Following an antibody Fv across the surface of SdhE

The starting design was an antibody Fv modelled against a largely helical patch of the FAD assembly factor SdhE from Candidatus Deianiraea vastatrix. All structures and outcomes here came from computational prediction and assessment of the interface, not from measurement.

Target: MDDKVKKLIYQSSHRGCKETDFLLTNFAQENCINMSERELKVYEEFLSENDWDIYNWIVTNSNYEERYSFIIRGIYNNINVQKL

Starting design: VH: DVQLQESGPSLVKPSQTLSLTCSVTGDSMRPLFWSWIRKFPGNRLEYMGFVYKNGLTYYNPSLKSRISITRDTSKNQYYLDLNSVTTEDTATYYCANMMEGYWGQGTLVTVSA VL: DIVLTQSPATLSVTPGNSVSLSCRASQSVGNDLHWYQQKSHESPRLLIKYASTLLSGIPSRFSGSGSGTDFTLSINSVETEDFGMYFCQQDSGDTKTFGGGTKLEIK

Numbering is sequential along each chain. Binder residues are labelled VH or VL, and unlabelled residues belong to the target.

VH Phe33, Phe50 and Tyr52 gathered around Phe22, while VH Met99 lay against Cys17, Glu19, Trp52 and Tyr55. VL His34, Leu46, Tyr50, Gln89 and Asp91 surrounded Trp52. Salt bridges joined VL Lys49 to Asp53, VL Asp94 to Lys18 and VL Lys96 to Glu19. Each step was built on and compared with the template, the best design so far.

Step 1, VH M29S/M99F, weakened predicted binding. VH Ser29 gave up a faint contact with Lys83. VH Phe99 kept methionine's packing partners but lost its backbone hydrogen bond to Asn56, perhaps because a rigid ring settles differently from a flexible chain.

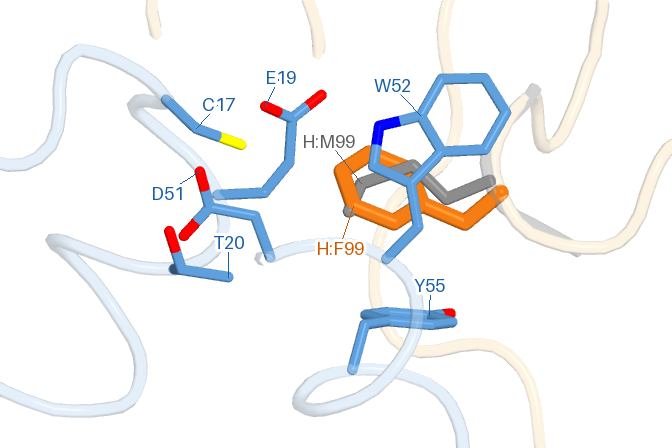
VH M99F beside the target's Cys17, Glu19, Trp52 and Tyr55, with the old side chain gray, the new one orange and target residues blue. Here and below, any dashes link polar atoms that lie close in one sampled model; some don't hold up in repeat predictions, and the text doesn't count them.

In step 2, VH R30T/L56D/M99F also made the modelled interaction weaker. VH Thr30 lost arginine's light touch on Val59 and Thr60, and VH Asp56 still met Phe22. The bond to Asn56 vanished again, as did the Asp53 salt bridge.

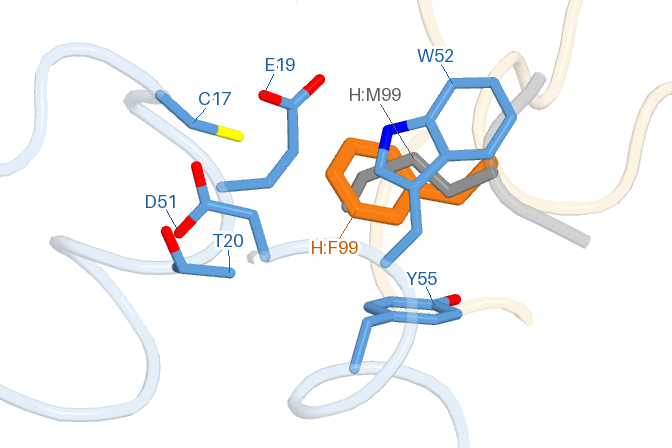
VH M99F among the target's Cys17, Glu19, Trp52 and Tyr55.

Step 3, VH R30T/L56D, strengthened predicted binding and became the template. VH Thr30 grazed Leu84 and VH Asp56 stayed against Phe22, which hardly explained the gain. However, this design differed from step 2 only in keeping VH Met99, isolating M99F as the cause of that setback.

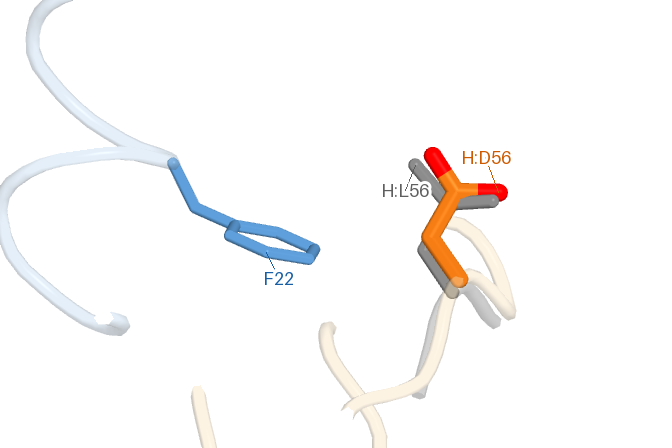
VH L56D next to the target's Phe22.

With VH M99F/G101L in step 4, predicted binding was much weaker. VH Phe99 added Asp51 but again lacked the Asn56 bond. VH Leu101 reached Trp52, which glycine had not, while VL His34 and Leu46 lost hold of it. The added bulk probably displaced existing packing.

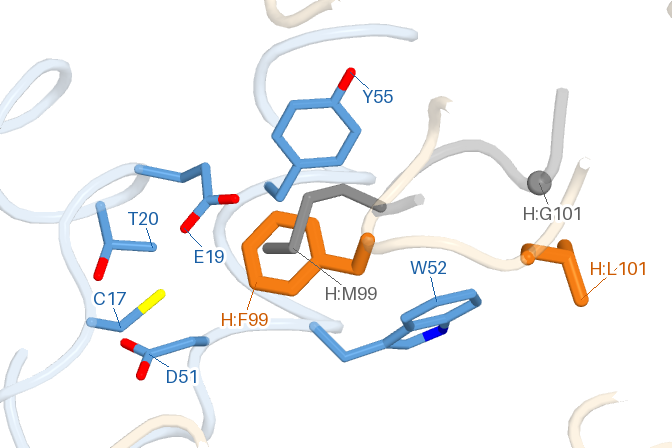
VH M99F/G101L near the target's Glu19, Asp51, Trp52 and Tyr55.

Step 5 combined VH E100Y with VL Y50R, and the modelled interaction weakened sharply. VH Tyr100 touched Tyr55 without glutamate's hydrogen bond. VL Arg50 formed a salt bridge to Asp53, but VL Lys49 lost its own, and tyrosine's bonds to the Asp51 and Trp52 backbone disappeared. The new charge pair seemed a poor trade.

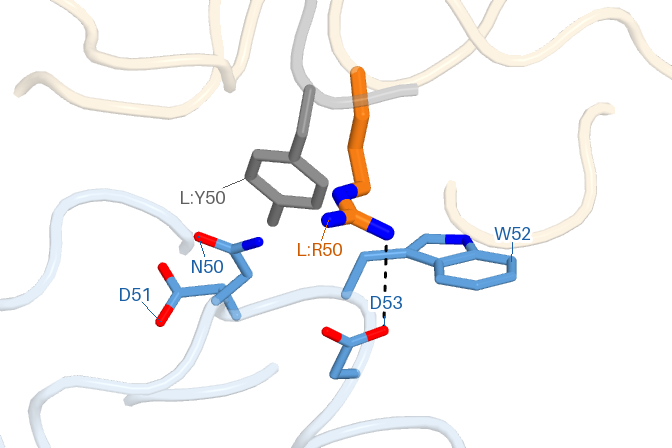
VL Y50R with the target's Asn50, Asp51, Trp52 and Asp53.

VH F50L/T57G, in step 6, left predicted binding far weaker. VH Leu50 retained Glu19 and Phe22 but no longer reached Lys18, suggesting that the broader ring filled this space better. VH position 57 skimmed Phe22 either way, though glycine may have loosened the loop.

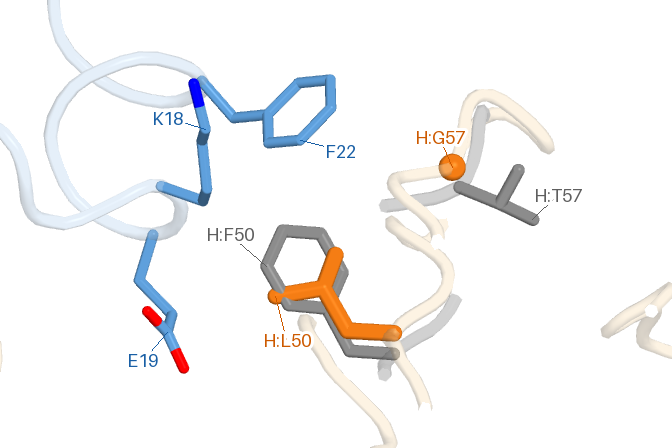
VH F50L/T57G facing the target's Lys18, Glu19 and Phe22.

Step 7 introduced VL H34I/D91F, and predicted binding weakened. VL Ile34 still packed against Trp52. VL Phe91 removed a negative charge near Glu19 and gained a backbone bond with Cys17, but surrendered aspartate's packing and hydrogen bond with Trp52. Securing the tryptophan may have mattered more than relieving repulsion.

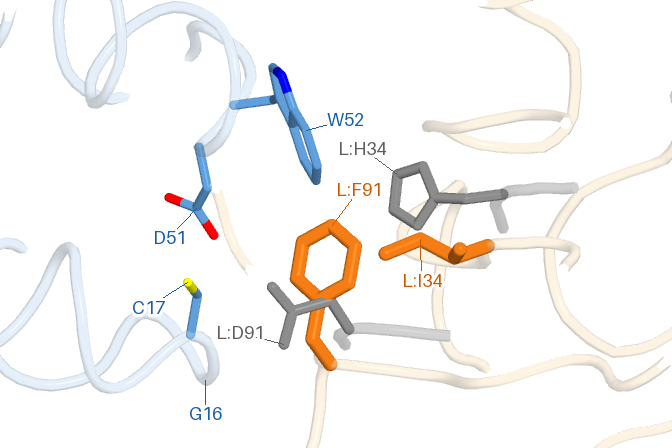
VL H34I/D91F around the target's Cys17 and Trp52.

The modelled interaction became much weaker with step 8, VH P31I/E100N/G101L. None of the new residues held a steady contact, whereas VH Glu100 had packed against and hydrogen-bonded to Tyr55. VH Asn97 also lost its bond to Tyr55, and VH Met99 its bond to Asn56, suggesting a disturbed CDR-H3 loop.

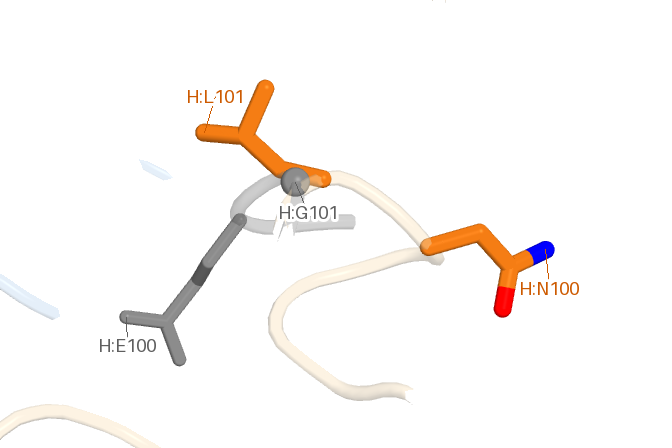
VH E100N/G101L, with the old binder laid onto the new pose and no target residue close enough to draw.

Step 9 paired VH K53P with VL S92K and greatly weakened predicted binding. VH Lys53 had bonded to the Ile79 backbone and rested on Leu84, whereas proline met Phe22 instead. VL position 92 remained marginal. Proline's constrained backbone may have reshaped CDR-H2, though the mutations were not separated.

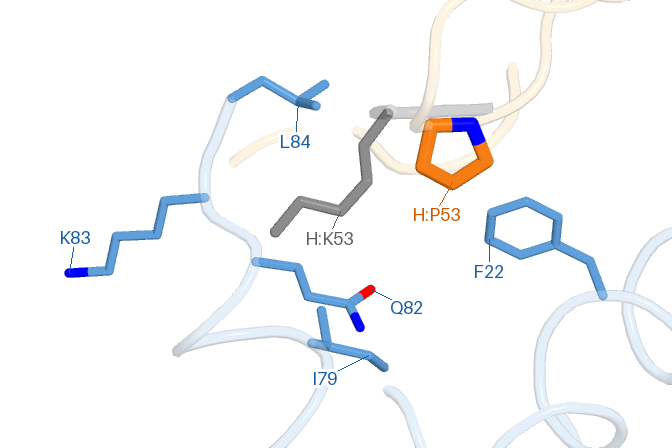
VH K53P amid the target's Phe22, Ile79 and Leu84.

After VH M29S/P31I/K53L in step 10, the modelled interaction was stronger, and this became the template. VH Ser29 replaced glancing contacts with a backbone hydrogen bond to Lys83, while VH position 31 still made no steady contact. VH Leu53 packed against Gln82 and Lys83, so lysine's Ile79 bond was dispensable here. Leucine plausibly suited the hydrocarbon stems of these polar residues, but no single mutation could be credited.

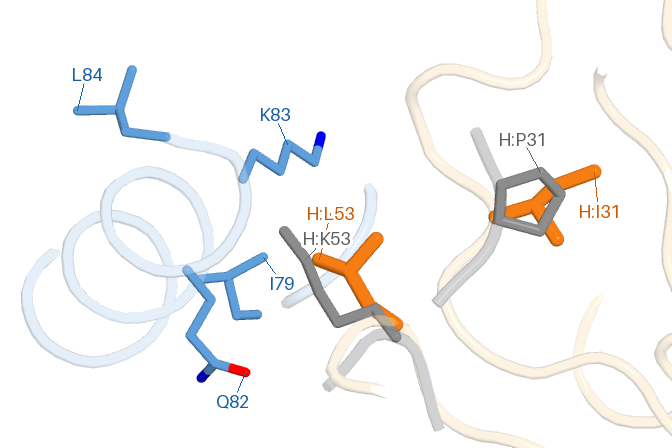
VH P31I/K53L with the target's Ile79, Gln82, Lys83 and Leu84.

Step 11, VH E100R with VL D91E, left predicted binding about the same, so the template stayed. VH Arg100 still lay against Tyr55 but hydrogen-bonded to Asn56 instead. VL Glu91 lost the Cys17 packing yet preserved the Trp52 bond. Both replacements apparently offered workable polar contacts.

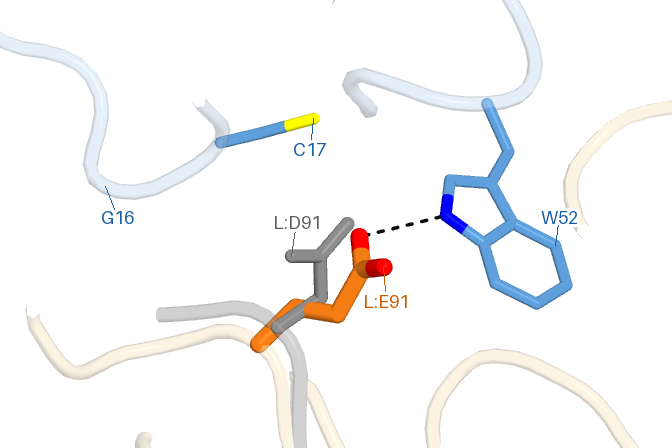
VL D91E beside the target's Gly16, Cys17 and Trp52.

Predicted binding was weaker after step 12, VH D56N/M99Q. VH Asn56 sat more firmly against Phe22 than aspartate had. VH Gln99 gained a hydrogen bond to Glu19 but lost the Cys17 packing and the backbone bond to the target's Asn56. This partly aromatic site seemed to prefer a chain both flexible and nonpolar.

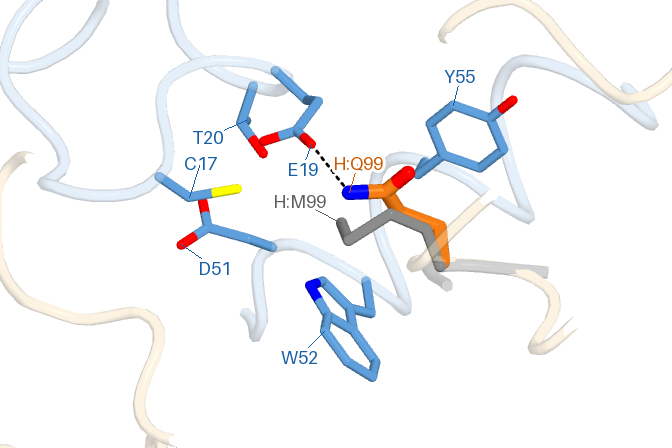
VH M99Q among the target's Cys17, Glu19, Trp52 and Tyr55.

VH L53I/D56G in step 13 left the modelled interaction essentially unchanged and was not kept. VH Ile53 held Lys83 but lost Gln82, and VH Gly56 brushed Phe22 as aspartate had. The side chain at VH position 56 appeared to contribute little.

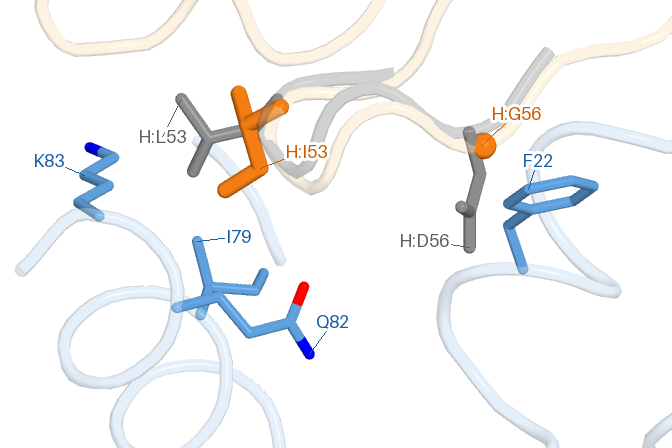
VH L53I/D56G with the target's Phe22, Gln82 and Lys83.

Step 14, VH T30R/E100Q, made no clear difference to predicted binding, and the template remained. VH position 30 only grazed Val59 before and after. VH Gln100 lost Val59 but maintained the packing and hydrogen bond with Tyr55, suggesting that a negative charge was unnecessary there.

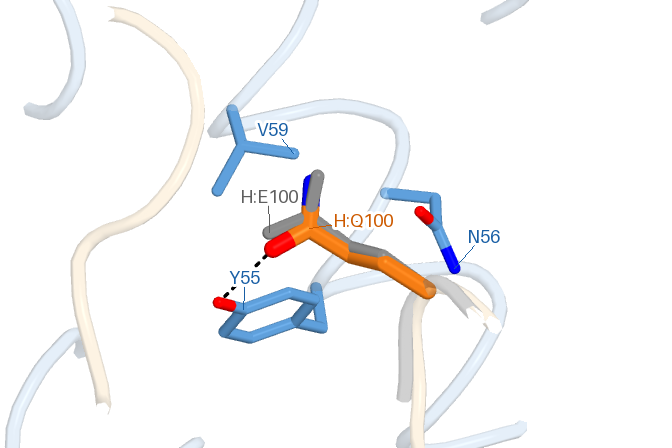
VH E100Q near the target's Tyr55, Asn56 and Val59.

With step 15, VH S29Q/F50Y/Y58N, predicted binding became far weaker. VH Gln29 kept the Lys83 bond, which used its backbone. VH Tyr50 lost Phe22, VH Asn58 barely reached the Lys18 that tyrosine had covered, and VL Asp94 no longer packed there either. Reduced cover over Lys18 and Phe22 was a likely cost.

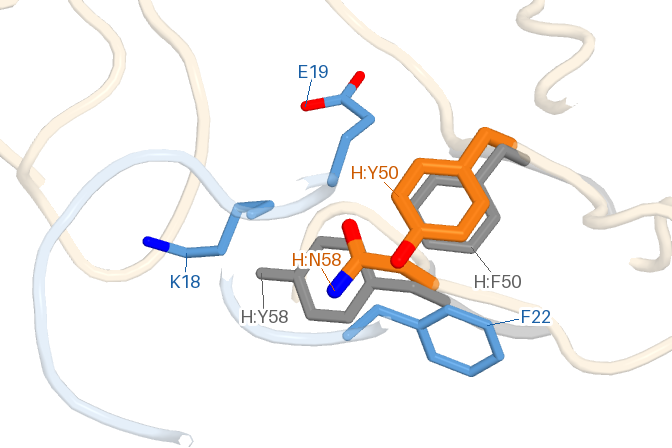
VH F50Y/Y58N by the target's Lys18, Glu19 and Phe22, with the old binder laid onto the new pose.

Step 16 brought VH F50L/Y52I/T57S and a much weaker modelled interaction. VH Leu50 again missed Lys18. VH Ile52 retained Phe22 but lost Leu23 and Gln82, while VH position 57 stayed peripheral. The smaller aliphatic side chains probably could not span the surface the rings had covered.

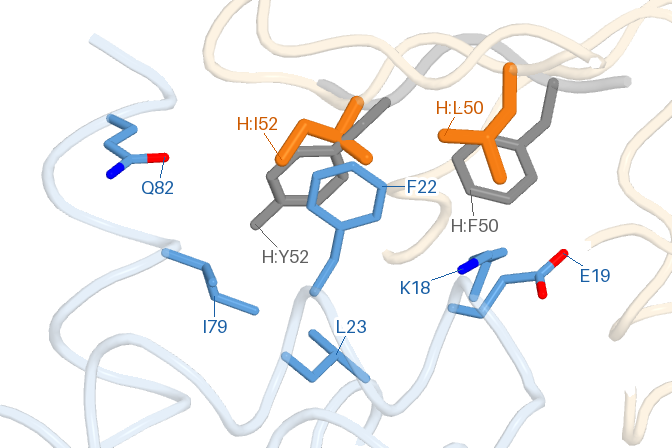
VH F50L/Y52I with the target's Lys18, Phe22, Leu23 and Gln82.

Step 17 joined VH S29Y/F33Y to VL N31G, and predicted binding weakened greatly. VH Tyr29 kept the Lys83 bond, and VH Tyr33 retained phenylalanine's packing while adding a bond to the Glu19 backbone. VL Gly31 lost a faint touch on Asn50, and VL Gln89 left Trp52. These modest changes did not explain so large a loss.

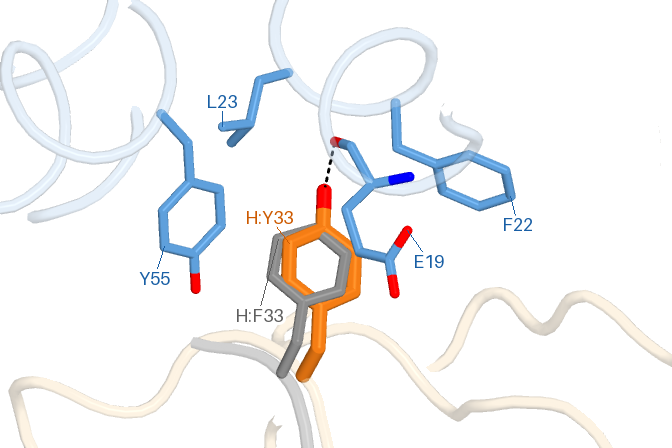
VH F33Y against the target's Glu19, Phe22, Leu23 and Tyr55.

VH L32I/Y52F in step 18 made predicted binding stronger and was adopted. VH Ile32 kept Val59 and Ile79. VH Phe52 lost tyrosine's contact and hydrogen bond with Gln82 but still covered Phe22 and Leu23. VH Thr30 now packed against Val59 and VH Leu53 against Ile79, hinting that the pair improved the nonpolar fit nearby.

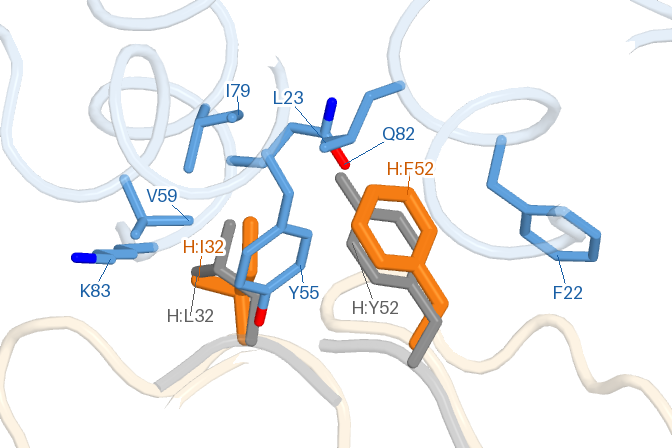
VH L32I/Y52F with the target's Phe22, Leu23, Val59, Ile79 and Gln82.

That design was the best overall. It carried VH M29S/R30T/P31I/L32I/Y52F/K53L/L56D with VL unchanged, had a confidently modelled interface, and was predicted to bind far more strongly than the start.

Final design: VH: DVQLQESGPSLVKPSQTLSLTCSVTGDSSTIIFWSWIRKFPGNRLEYMGFVFLNGDTYYNPSLKSRISITRDTSKNQYYLDLNSVTTEDTATYYCANMMEGYWGQGTLVTVSA VL: DIVLTQSPATLSVTPGNSVSLSCRASQSVGNDLHWYQQKSHESPRLLIKYASTLLSGIPSRFSGSGSGTDFTLSINSVETEDFGMYFCQQDSGDTKTFGGGTKLEIK

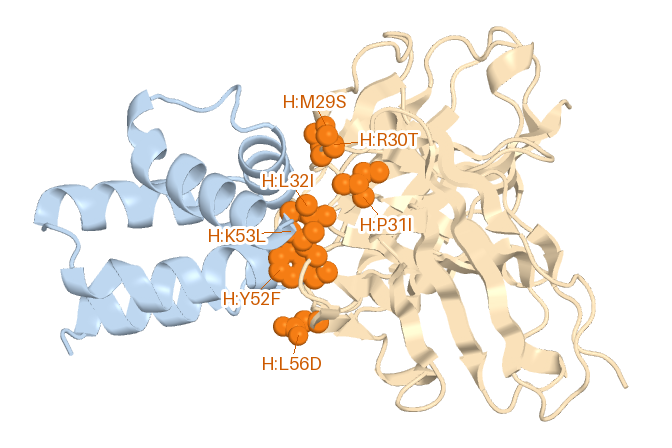
The final complex, with the target pale blue, the binder pale orange and side chains that differ from the start as orange spheres.

For this target, the predictions favored aromatic cover over the Lys18 to Leu23 stretch, from phenylalanines at VH 33, 50 and 52 and tyrosine at VH 58. They favored aliphatic side chains at VH 32 and 53 against Val59, Ile79 and Lys83. Near Trp52 and Tyr55, they preferred methionine at VH 99, a long polar residue at VH 100, glycine at VH 101, tyrosine at VL 50 and a hydrogen-bond acceptor at VL 91, flanked by lysines at VL 49 and 96 pairing with Asp53 and Glu19. VH 30 and 56 were more permissive.

The clearest mutation to avoid was VH M99F. With less certainty, because mutations came in groups, the predictions also disfavored crowding Trp52, shrinking the CDR-H2 rings, placing proline at VH 53, and gaining a polar contact at the expense of established packing and backbone bonds.